Client: How does an antibody grip a surface where charged side chains lie among exposed hydrophobic ones? That is the problem at this site on a YhcH/YjgK/YiaL family protein from Succinivibrionaceae.

The target sequence is: MFASNIALAKKYDYLAEKFTKAYDWLANNDVTKMEDGRYDICDGVFALVQRYTTMPFEKARFEAHNDYFDIQYIAEGEESFGVALRSDCEVEEEKLENDCIFFKAPKFYTPVNLKKGDFVVVPPEEVHQPRAAYQGKEMPVVKVVVKVAVK

The starting Fv is: VH: QVQLQQSGAEVKKPGESLKISCKGSGYTADHVDIGWVRQMPGKGLEWMGIIDIEDSDTRYSPSFQGQVTISADKSISTAYMQWSSLKASDTAMYYCARAIIDYYSGPGGPDYFYFAIWGQGTMVTVSS VL: DIQMTQSPSTLSASVGDRVTITCRASQSIEYLLAWYQQKPGKAPKLLIYQTNTLQSGVPSRFSGSESGTEFTLTISSLQPDDFATYYCQQYYSPPTTFGQGTKLEIK

Predicted structure:
């Protein structure tokens, strides 16, 4: 979690070993040489290797997940990544079969600029805006999203 | 590098059964999705179904549900398509393809996929 | 089901020409659109996914764009190797569907 509420501080402490395995996997794999797709790490933890071109800010949607944390790691390229508290956001569309909820652009959000080697951790209580162009510069990105199940 | 090798061309009579194969190599991912696409002579492309070779999770296009069986043997990285009773209208080229899941809306299901690598195709001719 | 309508059905062009092929979706598909090239007797080949992202190994003369529900494949300077049939595919809503194809012929 990049920014959160103190009421949530210990909520997910039981996941510590899963996060350690996730970070070890990221440190030990050169994903720029791996195909896009899913890679199993351990029970309830898997990596999604993705390649895309960043898009204009107004096209990049805000989303959250109910069943997983995201660890979003940039292996190549640059991206602007918005973060906001979910409780402050208004739902726009639900795709619950895919564990995804989309939100209207929040009035208050924190942009996090990511480059090679950078990552963010997003719990179910935070909304995030991935894939936005940094400084309006659309460019290719290699990203890993590690999903950590909350159970 | 990922490669898909399909079984050879088939000439069959109506009512016969058939099983065609798609063997993959060069994968790095642990979950490999193989889609099947039909191309009738002189026509476009039609998605038939998709399977995750690792766990055999299978989904069919509504147009092909109940008409074919898609299966896999992960020990040999092979997907299959099978007909119990061929019809003359089954005459077509059948492609397998490595499907890439676009996780645009999260990991909940493989709803969003495109086909990155294609097999060479298996021509199936069904005639009297 | 989402219908994908390609235009034109057939296009004649010369080497060096700038060529555009259009695919129109019957409803919003966001950016979840792919383009394929198919030569006679050969399997389709992925060119572009996510509207404008080039597949590895595809020449930069290929590009994709969109406006609303209309998607465009552009070849900036046509080469002899580019004469083929082109298909779009939406993968926003099951079942995934293809356009009927656009045949690009030598003029």
């Amino acid at each position: 979690m990049f920014a959160s509420n103190i009421a949530l501080a210990k909520k997910y402490d039981y996941l510590a070993e899963k996060f350690t395995k996730a970070y070890d996997w990221l440190a030990n794999n050169d994903v720029t040489k791996m195909e896009d797709g899913r890679y199993d790490i351990c029970d309830g933890v898997f990596a999604l290797v993705q390649r895309y071109t960043t898009m204009p800010f107004e096209k990049a949607r805000f989303e959250a997940h109910n069943d997983y944390f995201d660890i979003q790691y940039i292996a190549e390229g640059e991206e602007s990544f918005g973060v906001a508290l979910r409780s402050d956001c208004e739902v726009e569309e639900e795709k619950l079969e895919n564990d995804c909820i989309f939100f209207k652009a929040p009035k208050f959000y924190t942009p996090v600029n990511l480059k090679k080697g950078d990552f963010v951790v997003v719990p179910p209580e935070e909304v995030h805006q991935p894939r936005a162009a940094y400084q309006g510069k659309e460019m290719p990105v290699v990203k890993v999203v590690v999903k950590v199940a909350v159970k | 590098q990922v490669q898909l090798q399909q079984s050879g061309a088939e000439v069959k009579k109506p009512g016969e059964s058939l099983k065609i194969s798609c063997k993959g190599s060069g994968y790095t991912a642990d979950h490999v999705d193989i889609g099947w696409v039909r191309q009738m002579p002189g026509k476009g492309l039609e998605w038939m179904g998709i399977i995750d070779i690792e766990d055999s999770d299978t989904r069919y296009s509504p147009s092909f549900q109940g008409q074919v069986t898609i299966s896999a043997d992960k020990s040999i990285s092979t997907a299959y398509m099978q007909w119990s009773s061929l019809k003359a209208s089954d005459t077509a080229m059948y492609y397998c393809a490595r499907a890439i899941i676009d996780y645009y809306s999260g990991p909940g299901g493989p709803d969003y996929f495109y086909f990155a690598i294609w097999g060479q195709g298996t021509m199936v001719t069904v005639s009297s | 089901d989402i219908q994908m309508t390609q235009s034109p059905s057939t296009l004649s062009a010369s080497v060096g020409d700038r060529v555009t092929i259009t695919c129109r979706a019957s409803q919003s598909i966001e950016y979840l659109l792919a383009w394929y090239q198919q030569k006679p007797g050969k399997a389709p080949k992925l060119l572009i996914y996510q509207t404008n992202t080039l597949q590895s190994g595809v020449p930069s003369r290929f590009s994709g764009s969109e406006s609303g529900t209309e998607f465009t494949l552009t070849i900036s300077s046509l080469q002899p190797d580019d004469f083929a049939t082109y298909y779009c595919q939406q993968y926003y809503s099951p079942p995934t569907t293809f356009g009927q194809g656009t045949k690009l012929e030598i003029k």

Consultant: It has to cover nonpolar patches while leaving buried polar groups with partners. Every structure and outcome here is computed, not measured, with each effect drawn from comparing predicted interfaces. Numbering is sequential along each chain. H: and L: mark the binder's heavy and light chains, and target residues have no prefix.

Initially, CDR-H1 lies along E35 to D40, CDR-H3 reaches L48, N98 and F102, and the light chain meets R51 to R61. Each mutant is compared with the reference, the best design so far.

Client: What happens with P to Y at position H:107 and Q to F at L:50?

Consultant: The mutant ranks better and becomes the reference. In CDR-L2, L:Q50 rests only on Y52, whereas the phenylalanine also reaches M55 and R131. An aromatic ring plausibly suits methionine and the flat end of arginine. In CDR-H3, the tyrosine gives up the proline's contacts with F46, Y68 and K147 and finds no steady partner. Neither mutation is isolated.

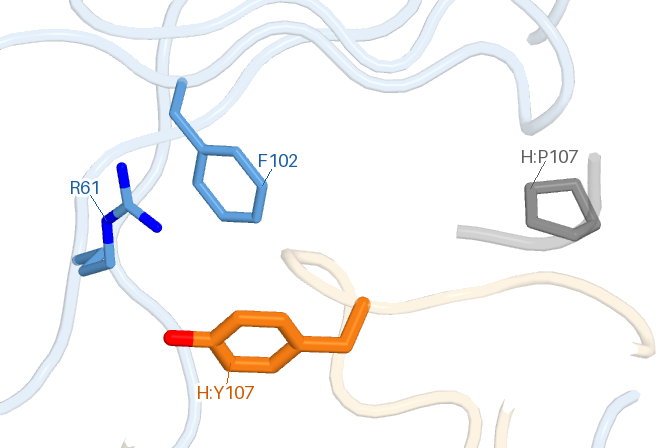
P to Y at H:107 near R61 and F102, old binder overlaid on the new pose, with the old side chain gray, the new orange and target residues blue. Only one of the repeated predictions is pictured each time, with dashes for its possible hydrogen bonds; only those that persist from model to model count as bonds in the text.

Client: And Y to L at H:107 with N to D at L:52?

Consultant: The ranking holds level, so the reference stays. Leucine touches F46, N98, D99 and K147 and forms a backbone hydrogen bond with N98. However, L:N52 hydrogen-bonds to E138, and aspartate replaces that bond with nearby like charges. Gain and loss may cancel.

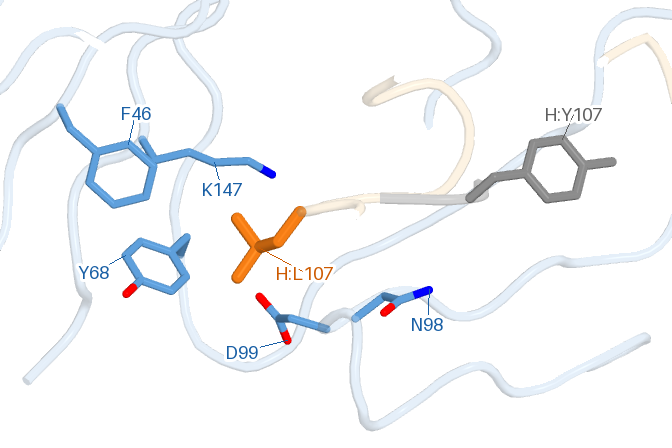
Y to L at H:107 near F46, N98 and K147, old binder overlaid on the new pose.

Client: What about T to N at H:28, F to Q at L:50 and N to S at L:52?

Consultant: That combination ranks worse. In CDR-H1, asparagine keeps most of threonine's bonding to E35 and Y39. Glutamine withdraws from M55 and R131, serine loses T53 and E138, and L:Y49 drops its bond to the R51 backbone. The light-chain losses seem the likelier cause.

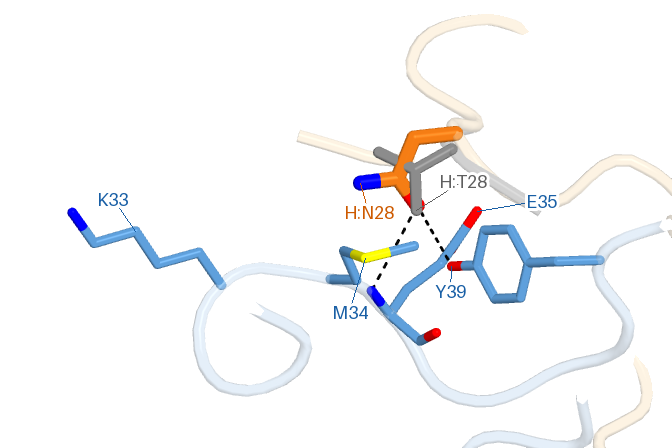
T to N at H:28, beside E35 and Y39.

Client: Suppose we take T to S at H:28 and Y to Q at H:103?

Consultant: It ranks about the same. Serine retains a backbone bond to E35 and the bond to Y39, shedding the other E35 bonds. Glutamine lies against L48 and Q50 as tyrosine does, so a ring appears unnecessary at H:103.

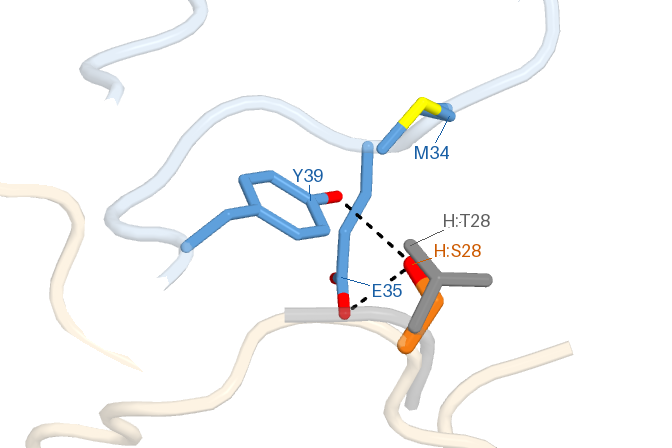
T to S at H:28, with M34, E35 and Y39.

Client: How about G to F at H:108 with Y to E at L:31?

Consultant: This one ranks worse. Glycine only grazes N98, while phenylalanine reaches F46, L48, Y68 and K147. In CDR-L1, glutamate trades tyrosine's contact with M55 for a salt bridge to K59. The new contacts may not repay uncovering M55 or restricting a flexible loop position.

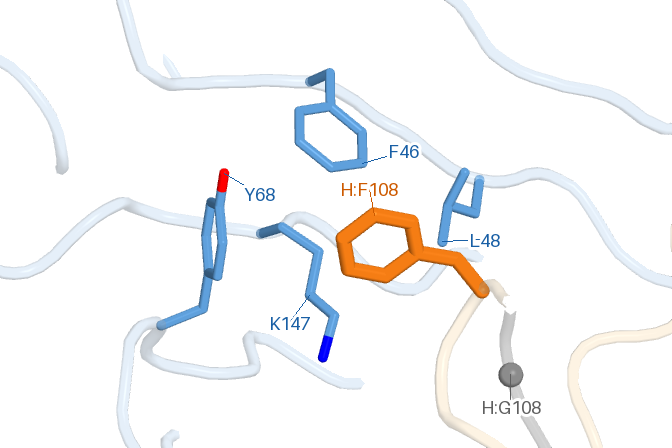
G to F at H:108, among F46, L48, Y68 and K147.

Client: And G to R at H:108 with T to N at L:53?

Consultant: The pair ranks worse. Arginine, like glycine, hardly meets N98. Asparagine keeps threonine's contact with Y52 and its bond to the T53 backbone, and adds a bond to T53. These contacts don't explain the drop, though both mutants that replace H:G108 decline, suggesting the loop prefers glycine.

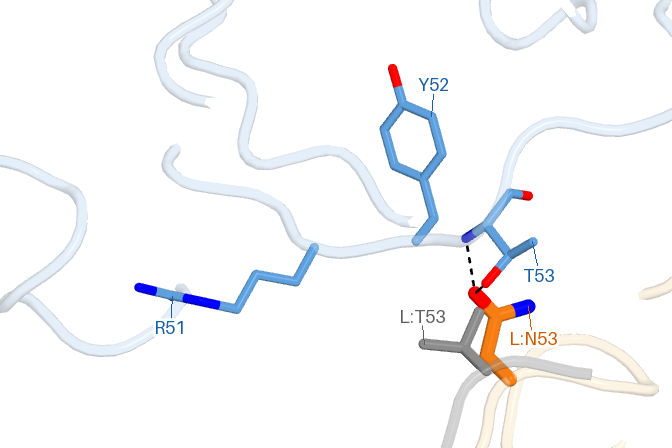
T to N at L:53, alongside R51, Y52 and T53.

Client: What comes of A to F at H:29, G to D at H:109 and F to L at L:50?

Consultant: Together they rank far worse. Phenylalanine still touches E35 and Y39, but alanine's backbone bond to E35 disappears, as do the bonds from H:T28 to E35. Aspartate sits at the edge of N98, like glycine, and approaches acidic E97. Leucine keeps Y52 but loses M55 and R131. Crowding in CDR-H1 and the missing ring at L:50 are both plausible causes.

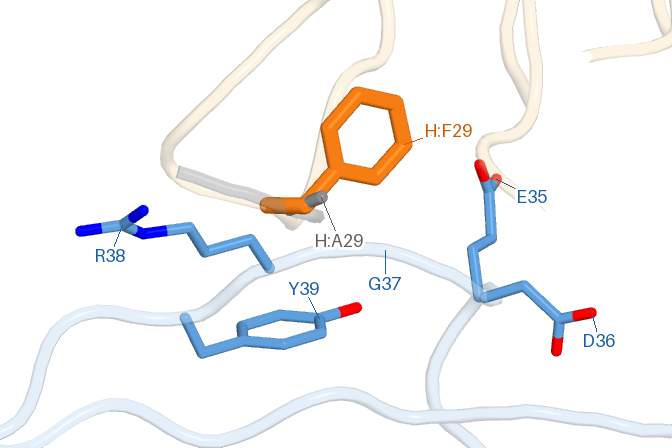
A to F at H:29, beside the stretch from E35 to Y39.

Client: What of Y to F at H:27 and E to I at L:30?

Consultant: The ranking is essentially unchanged. Either ring at H:27 only brushes E35. Isoleucine loses glutamate's salt bridge to R61 but still leans on that arginine. The charge pair seems dispensable, perhaps because water competes for it.

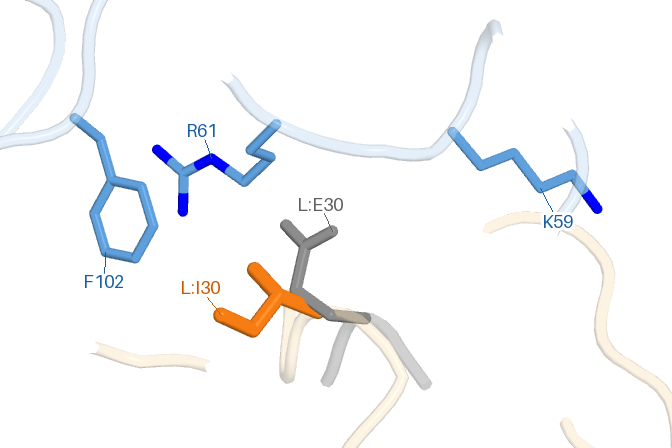
E to I at L:30, near K59, R61 and F102.

Client: And T to K at H:28 with A to P at H:29?

Consultant: It ranks neither better nor worse. Lysine touches E35 without threonine's hydrogen bonds. Proline, lacking a backbone NH, loses alanine's bond to E35 but nestles against E35, G37 and Y39. Those bonds therefore look replaceable, and their loss alone is unlikely to explain the decline with H:F29.

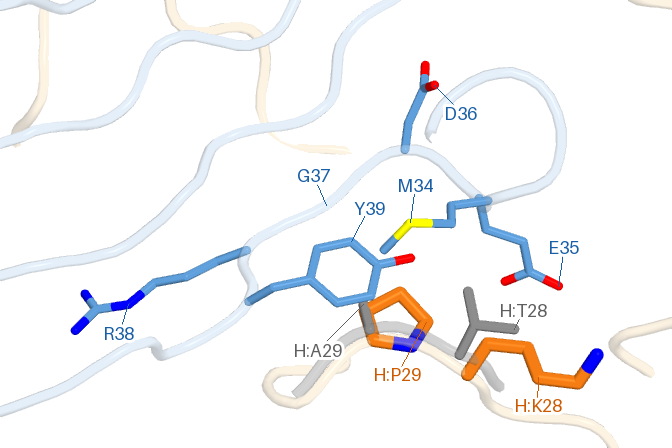
T to K at H:28 and A to P at H:29, along M34 to Y39.

Client: How does P to D at H:110 fare with T to S at L:53?

Consultant: It ranks better, and both mutations enter the reference. Proline has no steady target contact, whereas aspartate bonds to N98 through its backbone, despite the like charge of nearby E97. Removing proline frees an NH and loosens the loop, which may help. Serine preserves threonine's contacts with Y52 and the T53 backbone, while L:N52 gains a bond to the T54 backbone. Either mutation could be responsible.

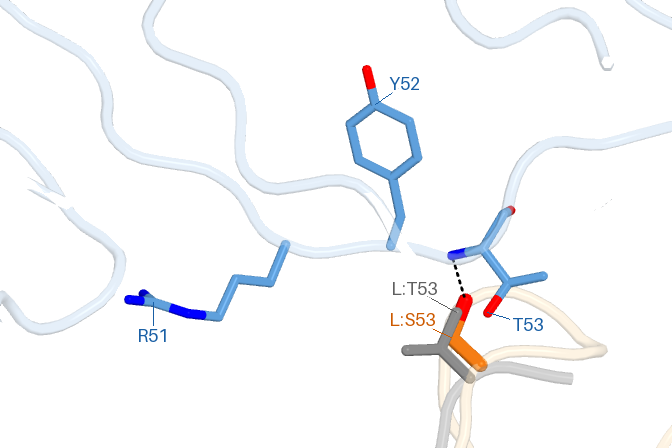
T to S at L:53, next to R51, Y52 and T53.

Client: What about T to N at H:28 with Y to F at H:104?

Consultant: This ranks on a par with the reference, which stays. Asparagine preserves the bonds to E35 and Y39. Phenylalanine loses tyrosine's bond to the R61 backbone but lies against M55, R61 and R131, so the ring seems to matter more than the hydroxyl.

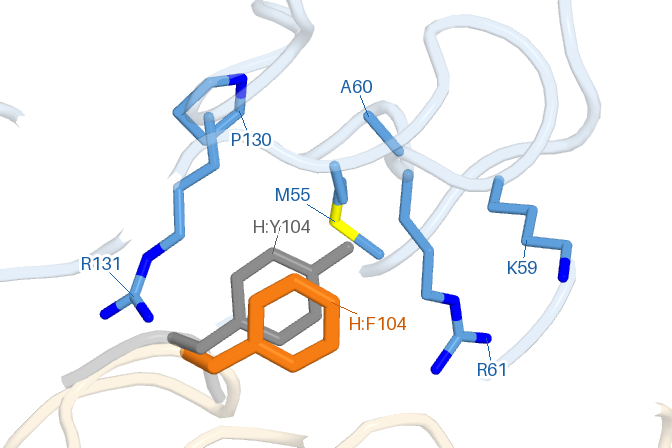
Y to F at H:104, among M55, R61 and R131.

Client: And D to Y at H:33, Y to F at H:104 and D to W at H:111?

Consultant: The trio ranks better and becomes the reference. H:F104 again exchanges the hydrogen bond for ring contact with R61. Neither H:33 nor H:111 steadily touches the target, before or after. Yet H:G106 and H:G108 gain backbone bonds to N98, and the clash of charges between H:D110 and E97 disappears. The new aromatics may reshape CDR-H3 indirectly, though no mutation can take individual credit.

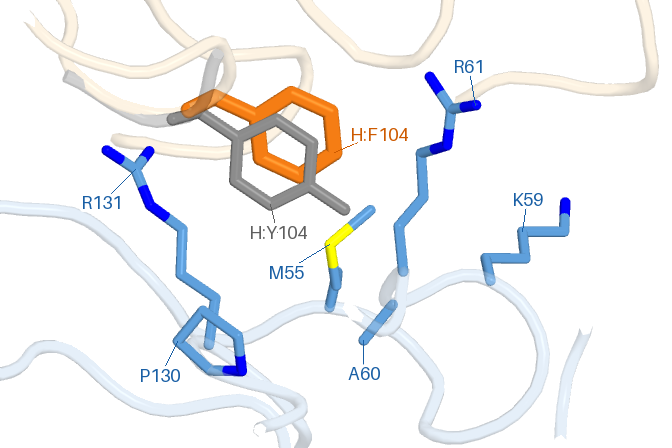
Y to F at H:104, with M55, K59, R61 and R131.

Client: What follows from Y to D at H:103 and Y to F at L:49?

Consultant: The mutant ranks worse. Aspartate bonds to Q50 and forms a salt bridge with R131, but abandons L48, and H:F104 loses M55, R61 and R131. At framework position L:49, phenylalanine still touches R51 but lacks the hydroxyl to bond with its backbone. Since glutamine is tolerated at H:103, aspartate's charge or shorter reach may be disruptive.

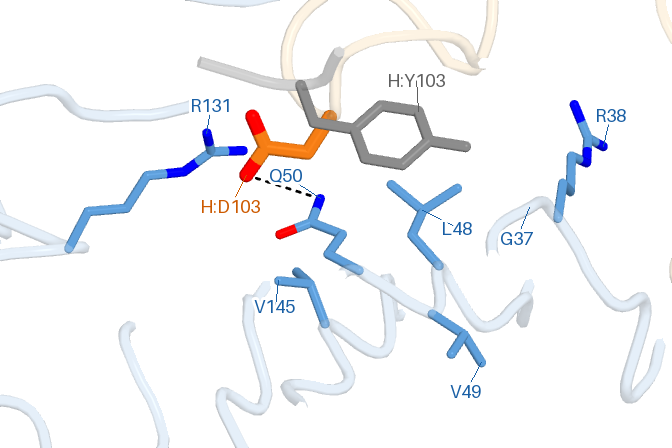
Y to D at H:103, near L48, Q50 and R131.

Client: And Y to D at H:103 with Y to Q at H:107 and F to W at L:50?

Consultant: That ranks far worse. Aspartate makes the same exchange, and H:F104 again loses its partners. In this reference, H:Y107 lies against R38, F46 and L48 and bonds to R38 and N98; glutamine keeps only glancing contacts. Tryptophan retains M55 and R131 and adds Y52 and T53, so the CDR-H3 losses are the more visible explanation.

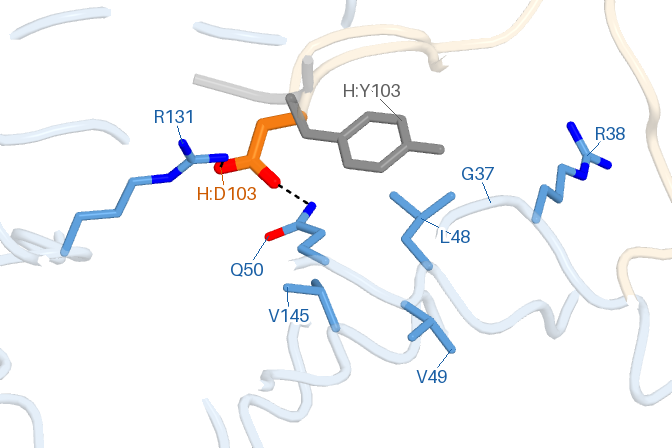
Y to D at H:103, with R38, L48, Q50 and R131.

Client: What about I to L at H:100, E to F at L:30 and Y to V at L:49?

Consultant: It ranks far worse than the reference. Leucine sits closer against D36 than isoleucine. Phenylalanine swaps the R61 salt bridge for packing, while valine loses R51 entirely. H:Y103 also leaves L48, and H:F104 leaves M55 and R61. As isoleucine is tolerated at L:30, I suspect the ring's bulk there or the loss of L:Y49 more than the missing charge.

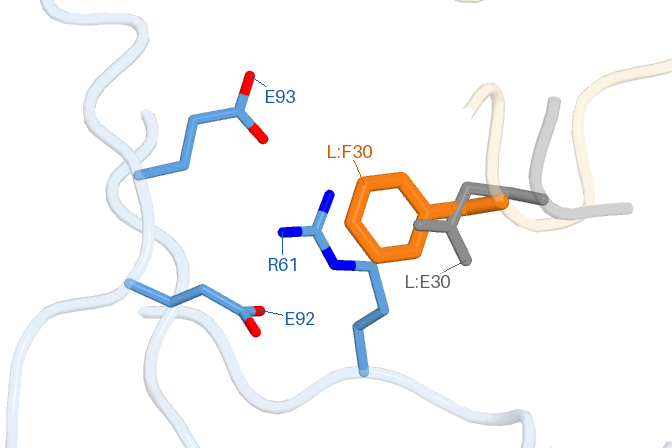
E to F at L:30, near R61, E92 and E93.

Client: And Y to F at H:112 with Y to L at L:31?

Consultant: These rank worse. H:112 has only marginal contact with N98 either way. L:Y31 covers M55 and K59, which leucine scarcely reaches, and L:N52 loses its bond to the T54 backbone. As with glutamate at L:31, weaker coverage of M55 may be the cost.

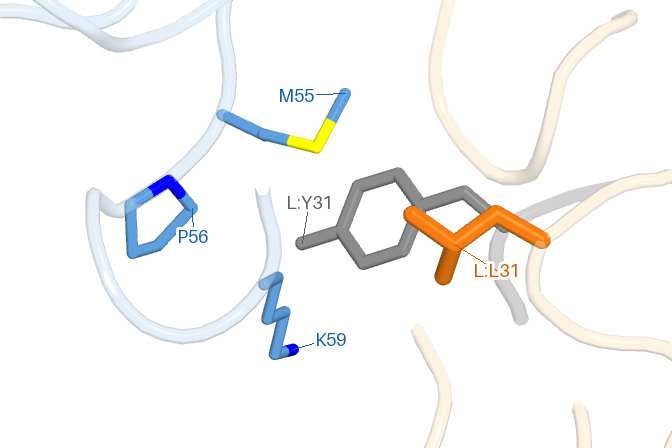
Y to L at L:31, beside M55, P56 and K59.

Client: Which design comes out best overall?

Consultant: The one carrying H:Y33, H:F104, H:Y107, H:D110, H:W111, L:F50 and L:S53. It ranks far better than the start, with a confidently predicted interface.

Its sequence is: VH: QVQLQQSGAEVKKPGESLKISCKGSGYTADHVYIGWVRQMPGKGLEWMGIIDIEDSDTRYSPSFQGQVTISADKSISTAYMQWSSLKASDTAMYYCARAIIDYFSGYGGDWYFYFAIWGQGTMVTVSS VL: DIQMTQSPSTLSASVGDRVTITCRASQSIEYLLAWYQQKPGKAPKLLIYFTNSLQSGVPSRFSGSESGTEFTLTISSLQPDDFATYYCQQYYSPPTTFGQGTKLEIK

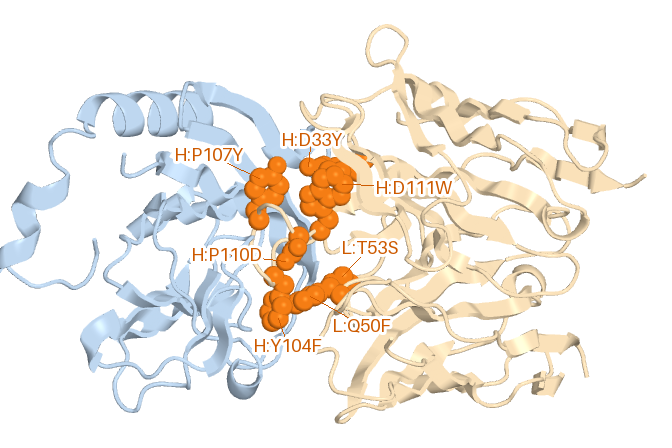
The final complex, target pale blue and binder pale orange, with side chains that differ from the start as orange spheres.

Client: So what does this target want from a binder?

Consultant: The predictions favor aromatic rings around M55 and its neighbors K59, R61 and R131, supplied by H:F104, L:F50 and L:Y31. They favor H:Y107 against R38, F46 and L48, an uncharged tyrosine or glutamine at H:103, and a CDR-H3 backbone that bonds to N98, with glycine at H:108.

L:Y49 bonding to the R51 backbone and a small hydroxyl side chain at L:53 support the light-chain edge. Salt bridges join H:R98 to E35, H:D102 to R131 and L:E66 to K59, though their importance is untested. H:28 accepts varied polar residues, and H:29 a compact alanine or proline.

Because the mutations come in groups, the warnings are inferences: avoid large side chains at H:29 and H:108, aspartate at H:103, and replacing the tyrosines at L:31 or L:49. Above all, the predictions discourage trading hydrophobic coverage for a new salt bridge.